A binder for this MobA-like NTP transferase domain-containing protein from Beijerinckiaceae faces a problem of mixed chemistry. The site is a largely helical surface of small nonpolar side chains bordered by acids and arginines, so a partner must cover the hydrocarbon without leaving nearby charges buried and unpaired.

Target sequence: MLSVIVLCGFAEPVRPDAVVRTLVPLVAASVRGLVRDVILAGPQDAELGVIAEHAGCAAFESATEAAALRDAIAAARSADLMILIAGHVPQAGFFEEIEDLLNMRGSADQSGRVLKTAPVTFYERICPALAPVVGIIASQSRCAKIKIESFQQLRRAVDARKSLRARLQSIMGRPN

Starting minibinder, 72 residues with three helices: SKSKEEIEKELEKIVKEIVEELKEEDPEILEIIKEYIEENGIDDDDDDDDEDRRAKFRFLKFGKRIMKKFGR

Here is the predicted structure of the unmutated complex.
Amino acid sequence: MLSVIVLCGFAEPVRPDAVVRTLVPLVAASVRGLVRDVILAGPQDAELGVIAEHAGCAAFESATEAAALRDAIAAARSADLMILIAGHVPQAGFFEEIEDLLNMRGSADQSGRVLKTAPVTFYERICPALAPVVGIIASQSRCAKIKIESFQQLRRAVDARKSLRARLQSIMGRPN
Amino acid sequence: SKSKEEIEKELEKIVKEIVEELKEEDPEILEIIKEYIEENGIDDDDDDDDEDRRAKFRFLKFGKRIMKKFGR
Repeated sequence: MLSVIVLCGFAEPVRPDAVVRTLVPLVAASVRGLVRDVILAGPQDAELGVIAEHAGCAAFESATEAAALRDAIAAARSADLMILIAGHVPQAGFFEEIEDLLNMRGSADQSGRVLKTAPVTFYERICPALAPVVGIIASQSRCAKIKIESFQQLRRAVDARKSLRARLQSIMGRPN
Repeated sequence: SKSKEEIEKELEKIVKEIVEELKEEDPEILEIIKEYIEENGIDDDDDDDDEDRRAKFRFLKFGKRIMKKFGR
């Protein structure tokens, strides 16, 4: 099972609809027994607190991304984490691949993955390694050992050499 | 400057819009949630001292809000 940390509004401002759209597929994943808990981490924002209460999520608000992440990671209830930037919605097959990943591994500490958007630009289609990283799957114990400065520093510091094959669609900004 | 009530109304509208989109794009998500809620219910009388279970029930109550828009 995963604890999911939805990271809101530090890299880019995020609207309430983007946060809610991120949460809805996680409800289905929770029903399927893949998600144990969902935590919102973001800036100090009254709307974020109301969203968390409405959706039944824990929320950790801070002036810095590092502090919000650190608090959310410490509060996570599962040994396996998914940290996901709000405004990215799983494409088909995403949770099925996660289920396969979690069932095939002997230890969560050894199973880092990066989560990437679907390729959009011409260069991303030619070189999929260029697609933005918008999340990670990693163990809580590994994340807790890292001196967190930002999401980007954290995702580089986890030992995640592979990406999940299934991608996420960005809903931040303009429609496709 | 928005009140809690104004934000909650906005969220209900957003959930309704998302449900309409999912009916077209990925109705299986809605059916998974619906079947679970119909089989198990979301029951507040669980006097369980397991905080993990209570946390999951709170998030599953959001699933009930989603189903109110789907079953309309």

All structures and binding outcomes here are computed predictions, not measurements. Each candidate is built on the running best, initially the starting design, and every changed residue belongs to the binder.

## Candidate 1: Y36I

Y36, on helix 2, rests against target V31. With Y36I in place, the target is predicted to be engaged far worse than by the running best. The variant cannot be placed with confidence, so its contacts are unknown. Isoleucine may lack the ring's reach and breadth.

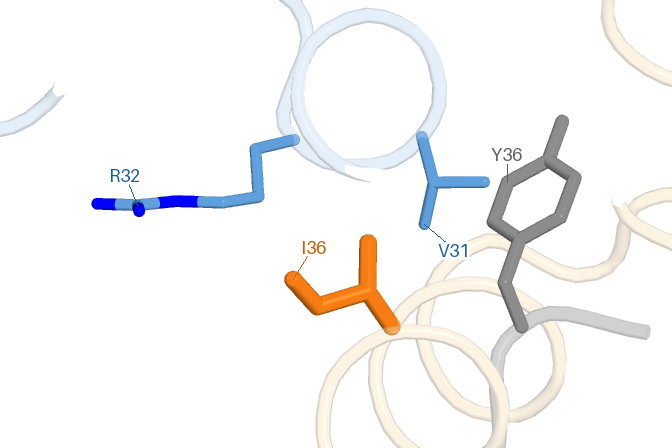
Y36I is overlaid on the earlier pose near target V31 and R32, with the old side chain gray, the new one orange and target residues blue. Only one of the repeated predictions is pictured each time, with dashes for its possible hydrogen bonds; the text counts only contacts that most of the models share.

## Candidate 2: I33Y

I33, also on helix 2, lies against target V27 and A28. The I33Y variant is expected to bind far less tightly than the running best. No reliable binding arrangement emerges, perhaps because a snug fit against these small residues leaves no room for tyrosine.

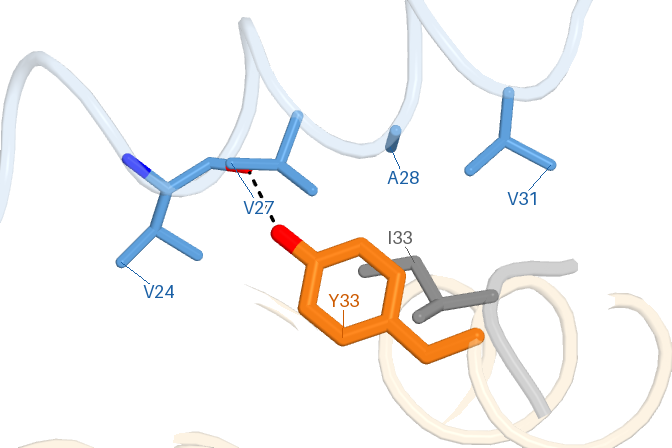
I33Y is shown with target V24, V27, A28 and V31.

## Candidate 3: E10L

E10, on helix 1, sits near another acid, target E47. Modelled binding strength for E10L seems level with the running best, and the change is not kept. Leucine removes the like-charge pairing and meets target P16, but the contacts do not explain why this brings no gain.

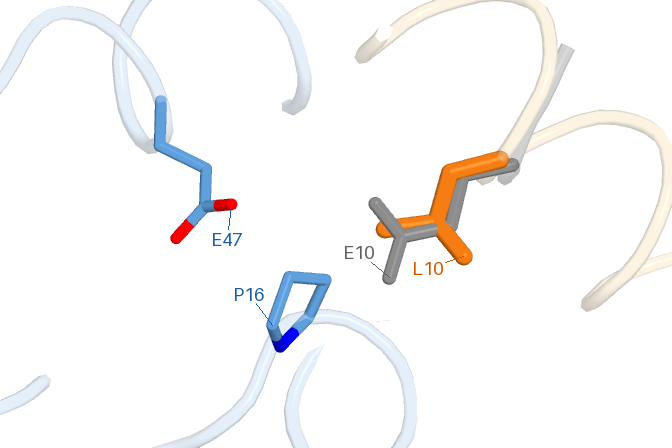
E10L is shown with target P16 and E47.

## Candidate 4: I7V+E12D+I66F

On helix 1, I7 touches target E47 and V50, and E12 touches target H54. On helix 3, I66 covers target V24 and V27. With all three changes, predicted engagement is worse than for the running best. V7 keeps both partners, D12 has no lasting contact, and F66 retains only target V24. Binder I33 and F62 also lose some packing, suggesting a disturbed fit, though no single change can be blamed.

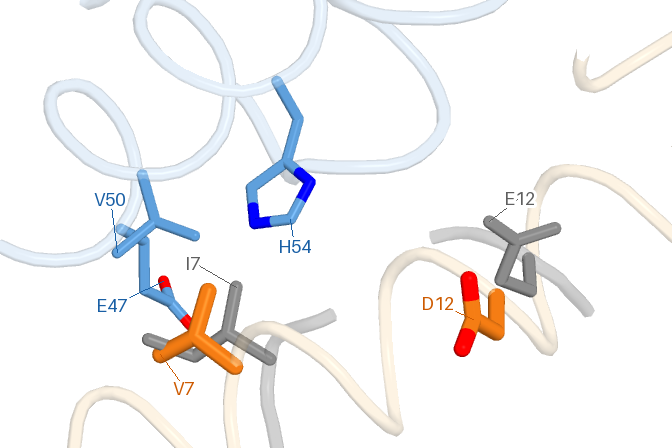
I7V and E12D are shown with target E47, V50 and H54.

## Candidate 5: F59L

F59, on helix 3, nestles among target L26, V27, S30, V38 and C57. The F59L variant is predicted to bind less tightly than the running best. Leucine reaches only target V38. Nonpolar character alone seems insufficient in a hollow that a broad ring can span.

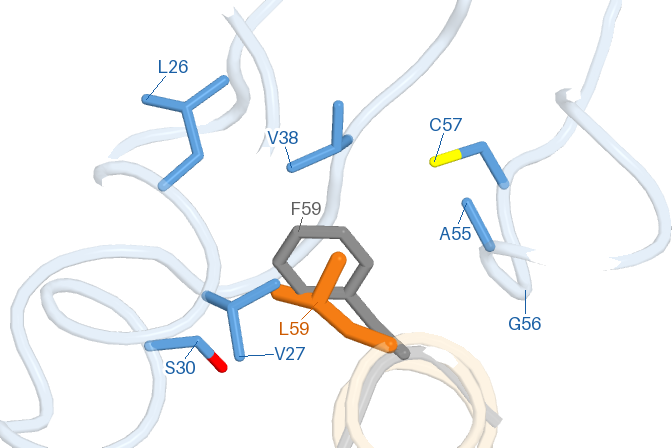
F59L is shown among target residues including L26, V27, S30, V38 and C57.

## Candidate 6: I29T

I29, on helix 2, only grazes target A28. Computed binding strength for I29T is higher, and this candidate becomes the running best. Threonine lightly brushes target V24, P25 and A28, while binder L22 gains packing against target R21 and V24. The smaller side chain may let its neighbors settle closer, outweighing a lost salt bridge between binder D52 and target R77.

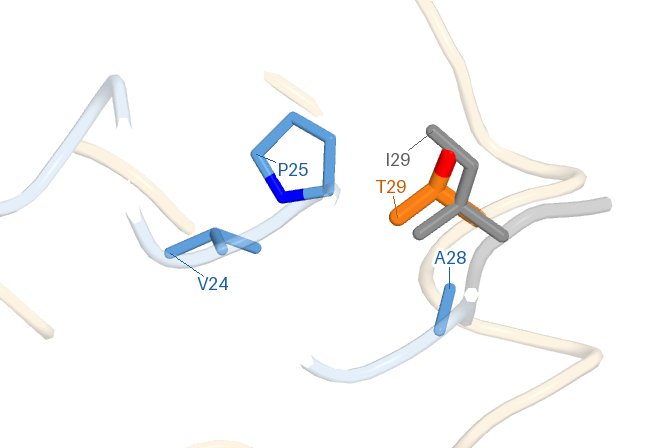
I29T is shown with target V24, P25 and A28.

## Candidate 7: I32V

I32, on helix 2, spans target A28, V31 and R32. With I32V in place, modelled engagement is worse than for the running best. Valine loses target A28, and binder L22 gives up its new packing. The extra carbon of isoleucine probably helps seat this region.

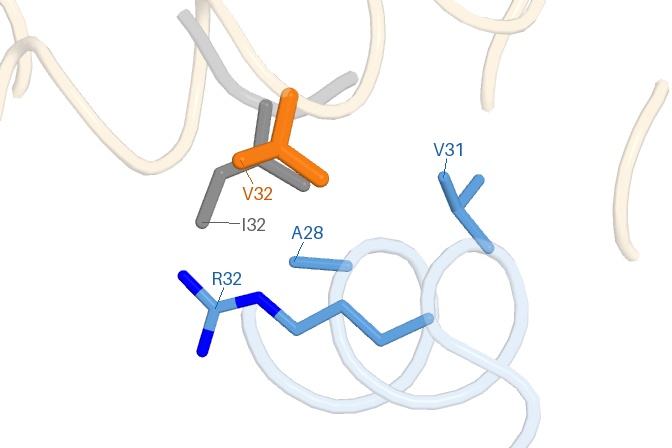
I32V is shown with target A28, V31 and R32.

## Candidate 8: I7V+E25I+E51D

I7 lies against target E47 and V50. E25, on helix 1, skims target R21 and R174, and E51, on helix 3, skims target R77. This variant is expected to bind far less tightly than the running best. V7 and D51 behave much as before, I25 finds no stable partner, and binder L22 loses target R21. Removing an acid near two arginines may be costly, but E25I is not tested alone.

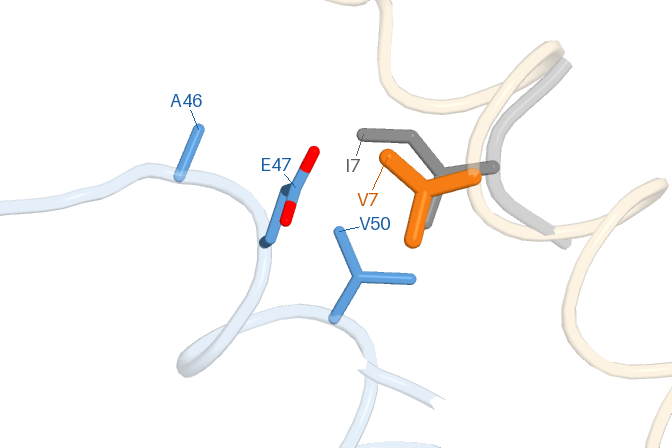
I7V is shown with target A46, E47 and V50.

## Candidate 9: E8Q+V15N+E51G

On helix 1, E8 sits near the like charge of target E53, and V15 grazes target V20 and H54. E51 brushes target R77. Predicted binding strength falls far below that of the running best. N15 hydrogen-bonds to target H54, Q8 grazes target V50, G51 loses contact, and binder L22 loses its packing. Asparagine and glycine both favor helices poorly, which may outweigh the new bond.

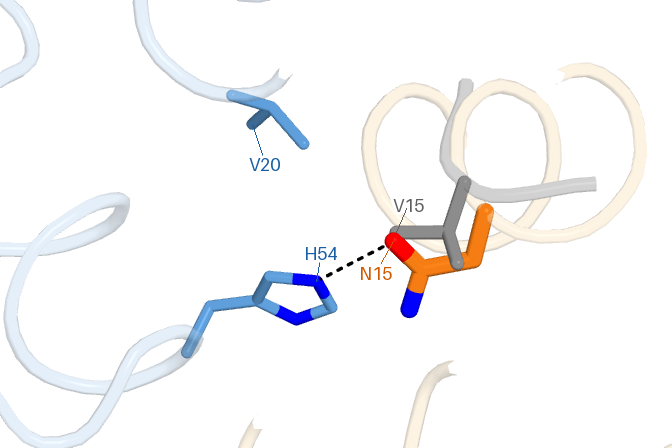
V15N is shown with target V20 and H54.

## Candidate 10: E8I+E51W+D52Y

E8 neighbors target E53, E51 skims target R77, and D52, on helix 3, forms a salt bridge with target R36. With these acids replaced, predicted engagement is far worse than for the running best. All three new side chains make only glancing contacts, and the bridge disappears. The target's arginines probably prefer carboxylates to aromatic bulk, although the changes cannot be separated.

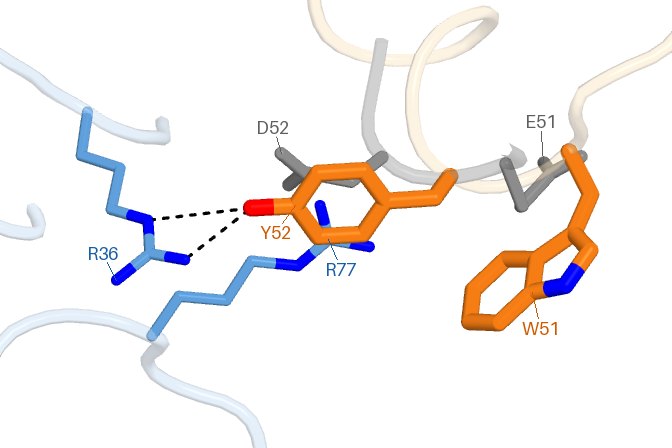
D52Y and E51W are shown near target R36 and R77, with the old binder overlaid on the new pose.

## Candidate 11: Y36L

Y36 covers target V31 in the running best. The Y36L variant is computed to bind far less tightly. As with isoleucine, no trustworthy placement results, strengthening the inference that an aliphatic side chain cannot replace tyrosine's ring or hydroxyl here.

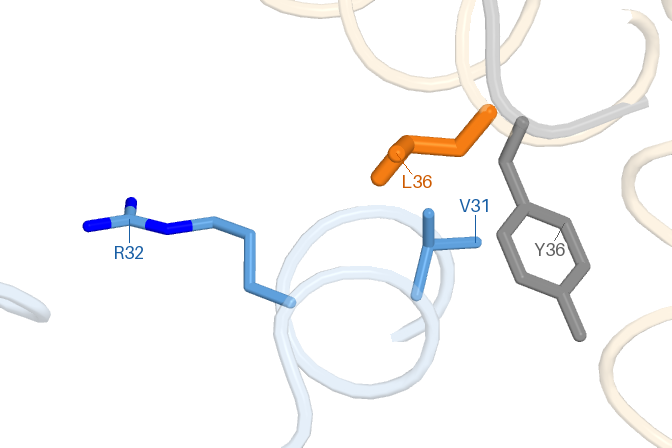
Y36L is shown with target V31 and R32.

## Candidate 12: F62T

F62, on helix 3, presses against target V27, H54 and A55. Modelled binding strength for F62T is far lower than for the running best. Threonine holds no persistent contact, and the binder shifts on the target. The ring likely fills a space that a short polar group cannot.

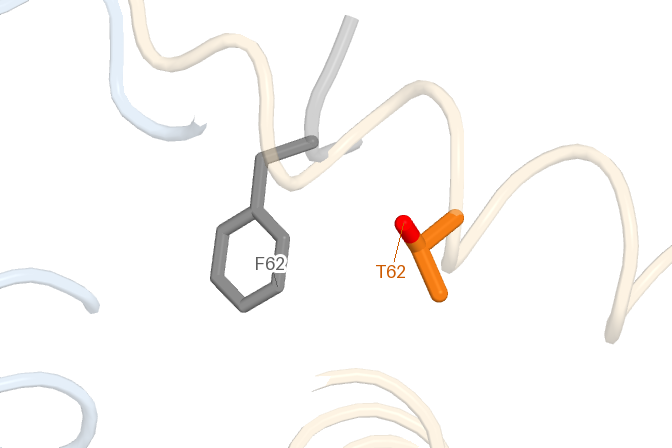
F62T is shown with the old binder overlaid on the new pose and no target residue near enough to draw.

## Candidate 13: L11S

L11, on helix 1, fits against target V50, I51 and H54. With L11S in place, the target is predicted to be engaged far worse than by the running best. The binder's position becomes uncertain. Small, polar serine presumably leaves this hydrophobic patch uncovered.

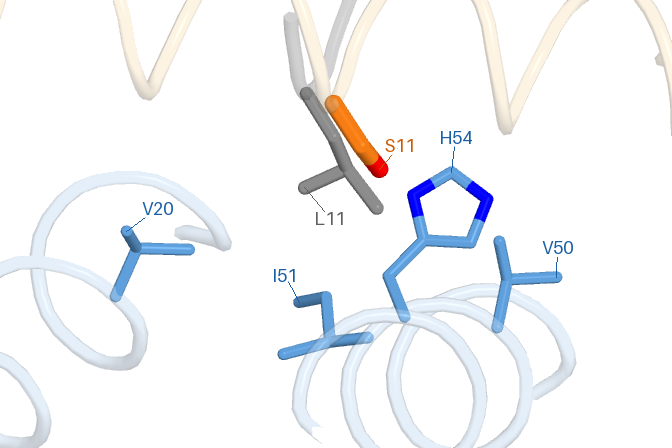
L11S is shown with target V20, V50, I51 and H54.

## Candidate 14: K2R+V15Y+I18V

K2, in the opening loop, forms a salt bridge with target E47. On helix 1, V15 grazes target V20 and H54, and I18 rests on target V20 and R21. This variant is expected to bind more tightly and becomes the running best. R2 keeps the bridge and adds packing, Y15 lies against target V20 and H54 while hydrogen-bonding to the histidine, and V18 adds target D17. Tyrosine offers packing as well as the bond that asparagine makes, a plausible advantage, but credit belongs to the set.

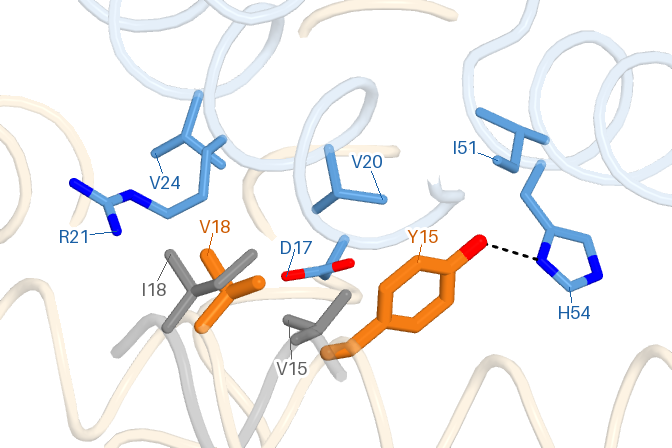
I18V and V15Y are shown with target residues including D17, V20, R21 and H54.

## Candidate 15: E17K

Binder E17, on helix 1, has no regular partner on the target. Predicted binding strength for E17K is higher than for the running best, and the change is carried forward. The lysine forms a salt bridge with target D17. Reversing the charge apparently turns an idle position into an attractive one.

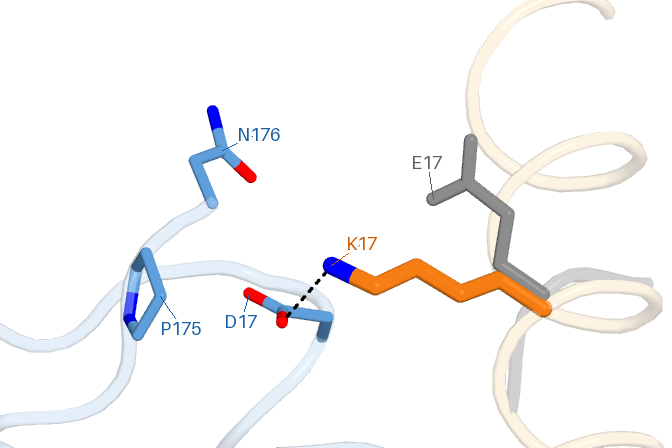
Binder E17K is shown with target D17, P175 and N176.

## Candidate 16: L11F+I32E+D49E

L11 covers target V50 and I51, I32 spans target A28, V31 and R32, and loop residue D49 has no lasting contact. With these changes, modelled engagement is about as good as for the running best, which stays unchanged. F11 adds target H54, E32 trades target A28 and V31 for a salt bridge with target R32, and E49 remains unengaged. Gains and losses may cancel.

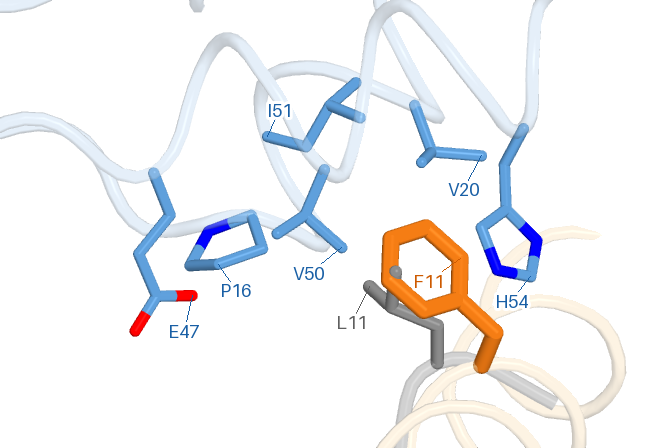
L11F is shown with target residues including V50, I51 and H54.

## Candidate 17: K4R

K4, on helix 1, forms a salt bridge with target E53. The K4R variant is predicted to bind about as tightly as the running best and is not kept. Arginine preserves the bridge and reaches target V50, while binder E8 loses target H54. Either positive side chain seems adequate.

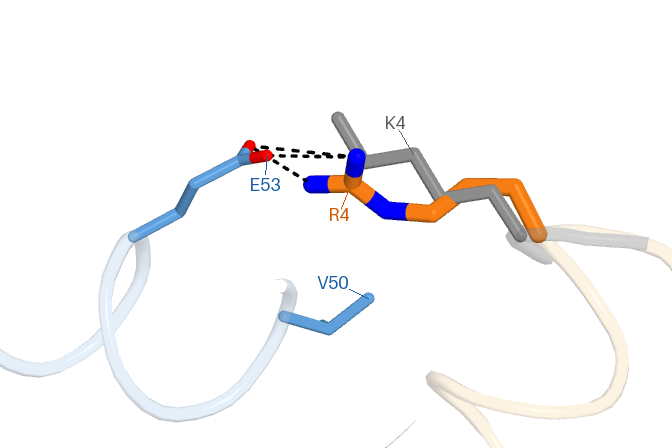
K4R is shown with target V50 and E53.

## What the predictions favor

The best design overall is candidate 15, carrying K2R+V15Y+E17K+I18V+I29T, and its predicted binding is far better than the starting design's.

Final sequence: SRSKEEIEKELEKIYKKVVEELKEEDPETLEIIKEYIEENGIDDDDDDDDEDRRAKFRFLKFGKRIMKKFGR

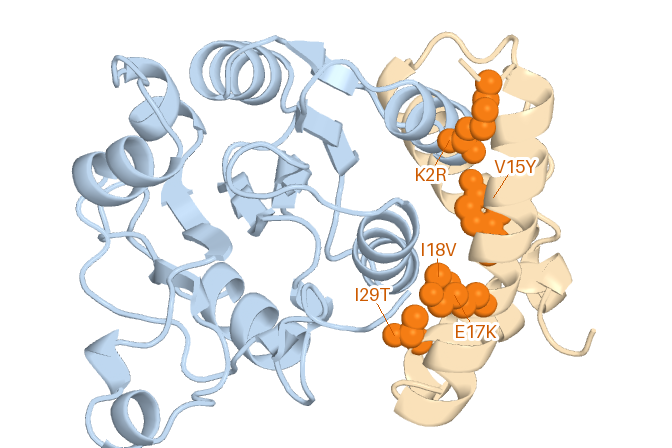
The final complex shows the target in pale blue and the binder in pale orange, with side chains that differ from the start as orange spheres.

The predictions favor a closely fitted nonpolar center. The binder needs aromatic rings at F59, in the hollow around target L26, V27 and V38, and at F62, beside target H54 and A55. Tyrosine is preferred at position 36 over target V31, and a large hydrophobe at position 11 over target V50 and I51. On helix 2, isoleucine suits positions 32 and 33, and the smaller threonine suits position 29. Binder Y15 is favored in combination with R2 and V18.

Around that center, the predictions favor complementary charge, most clearly binder K17 opposite target D17. The best design also keeps bases at positions 2 and 4 facing target E47 and E53, and acids at 21, 25, 51 and 52 facing target arginines, though their individual worth is untested. The changes to avoid are shrinking the central side chains or making them small and polar, crowding position 33, and, on the evidence of combined changes only, stripping acids from beside the target's arginines.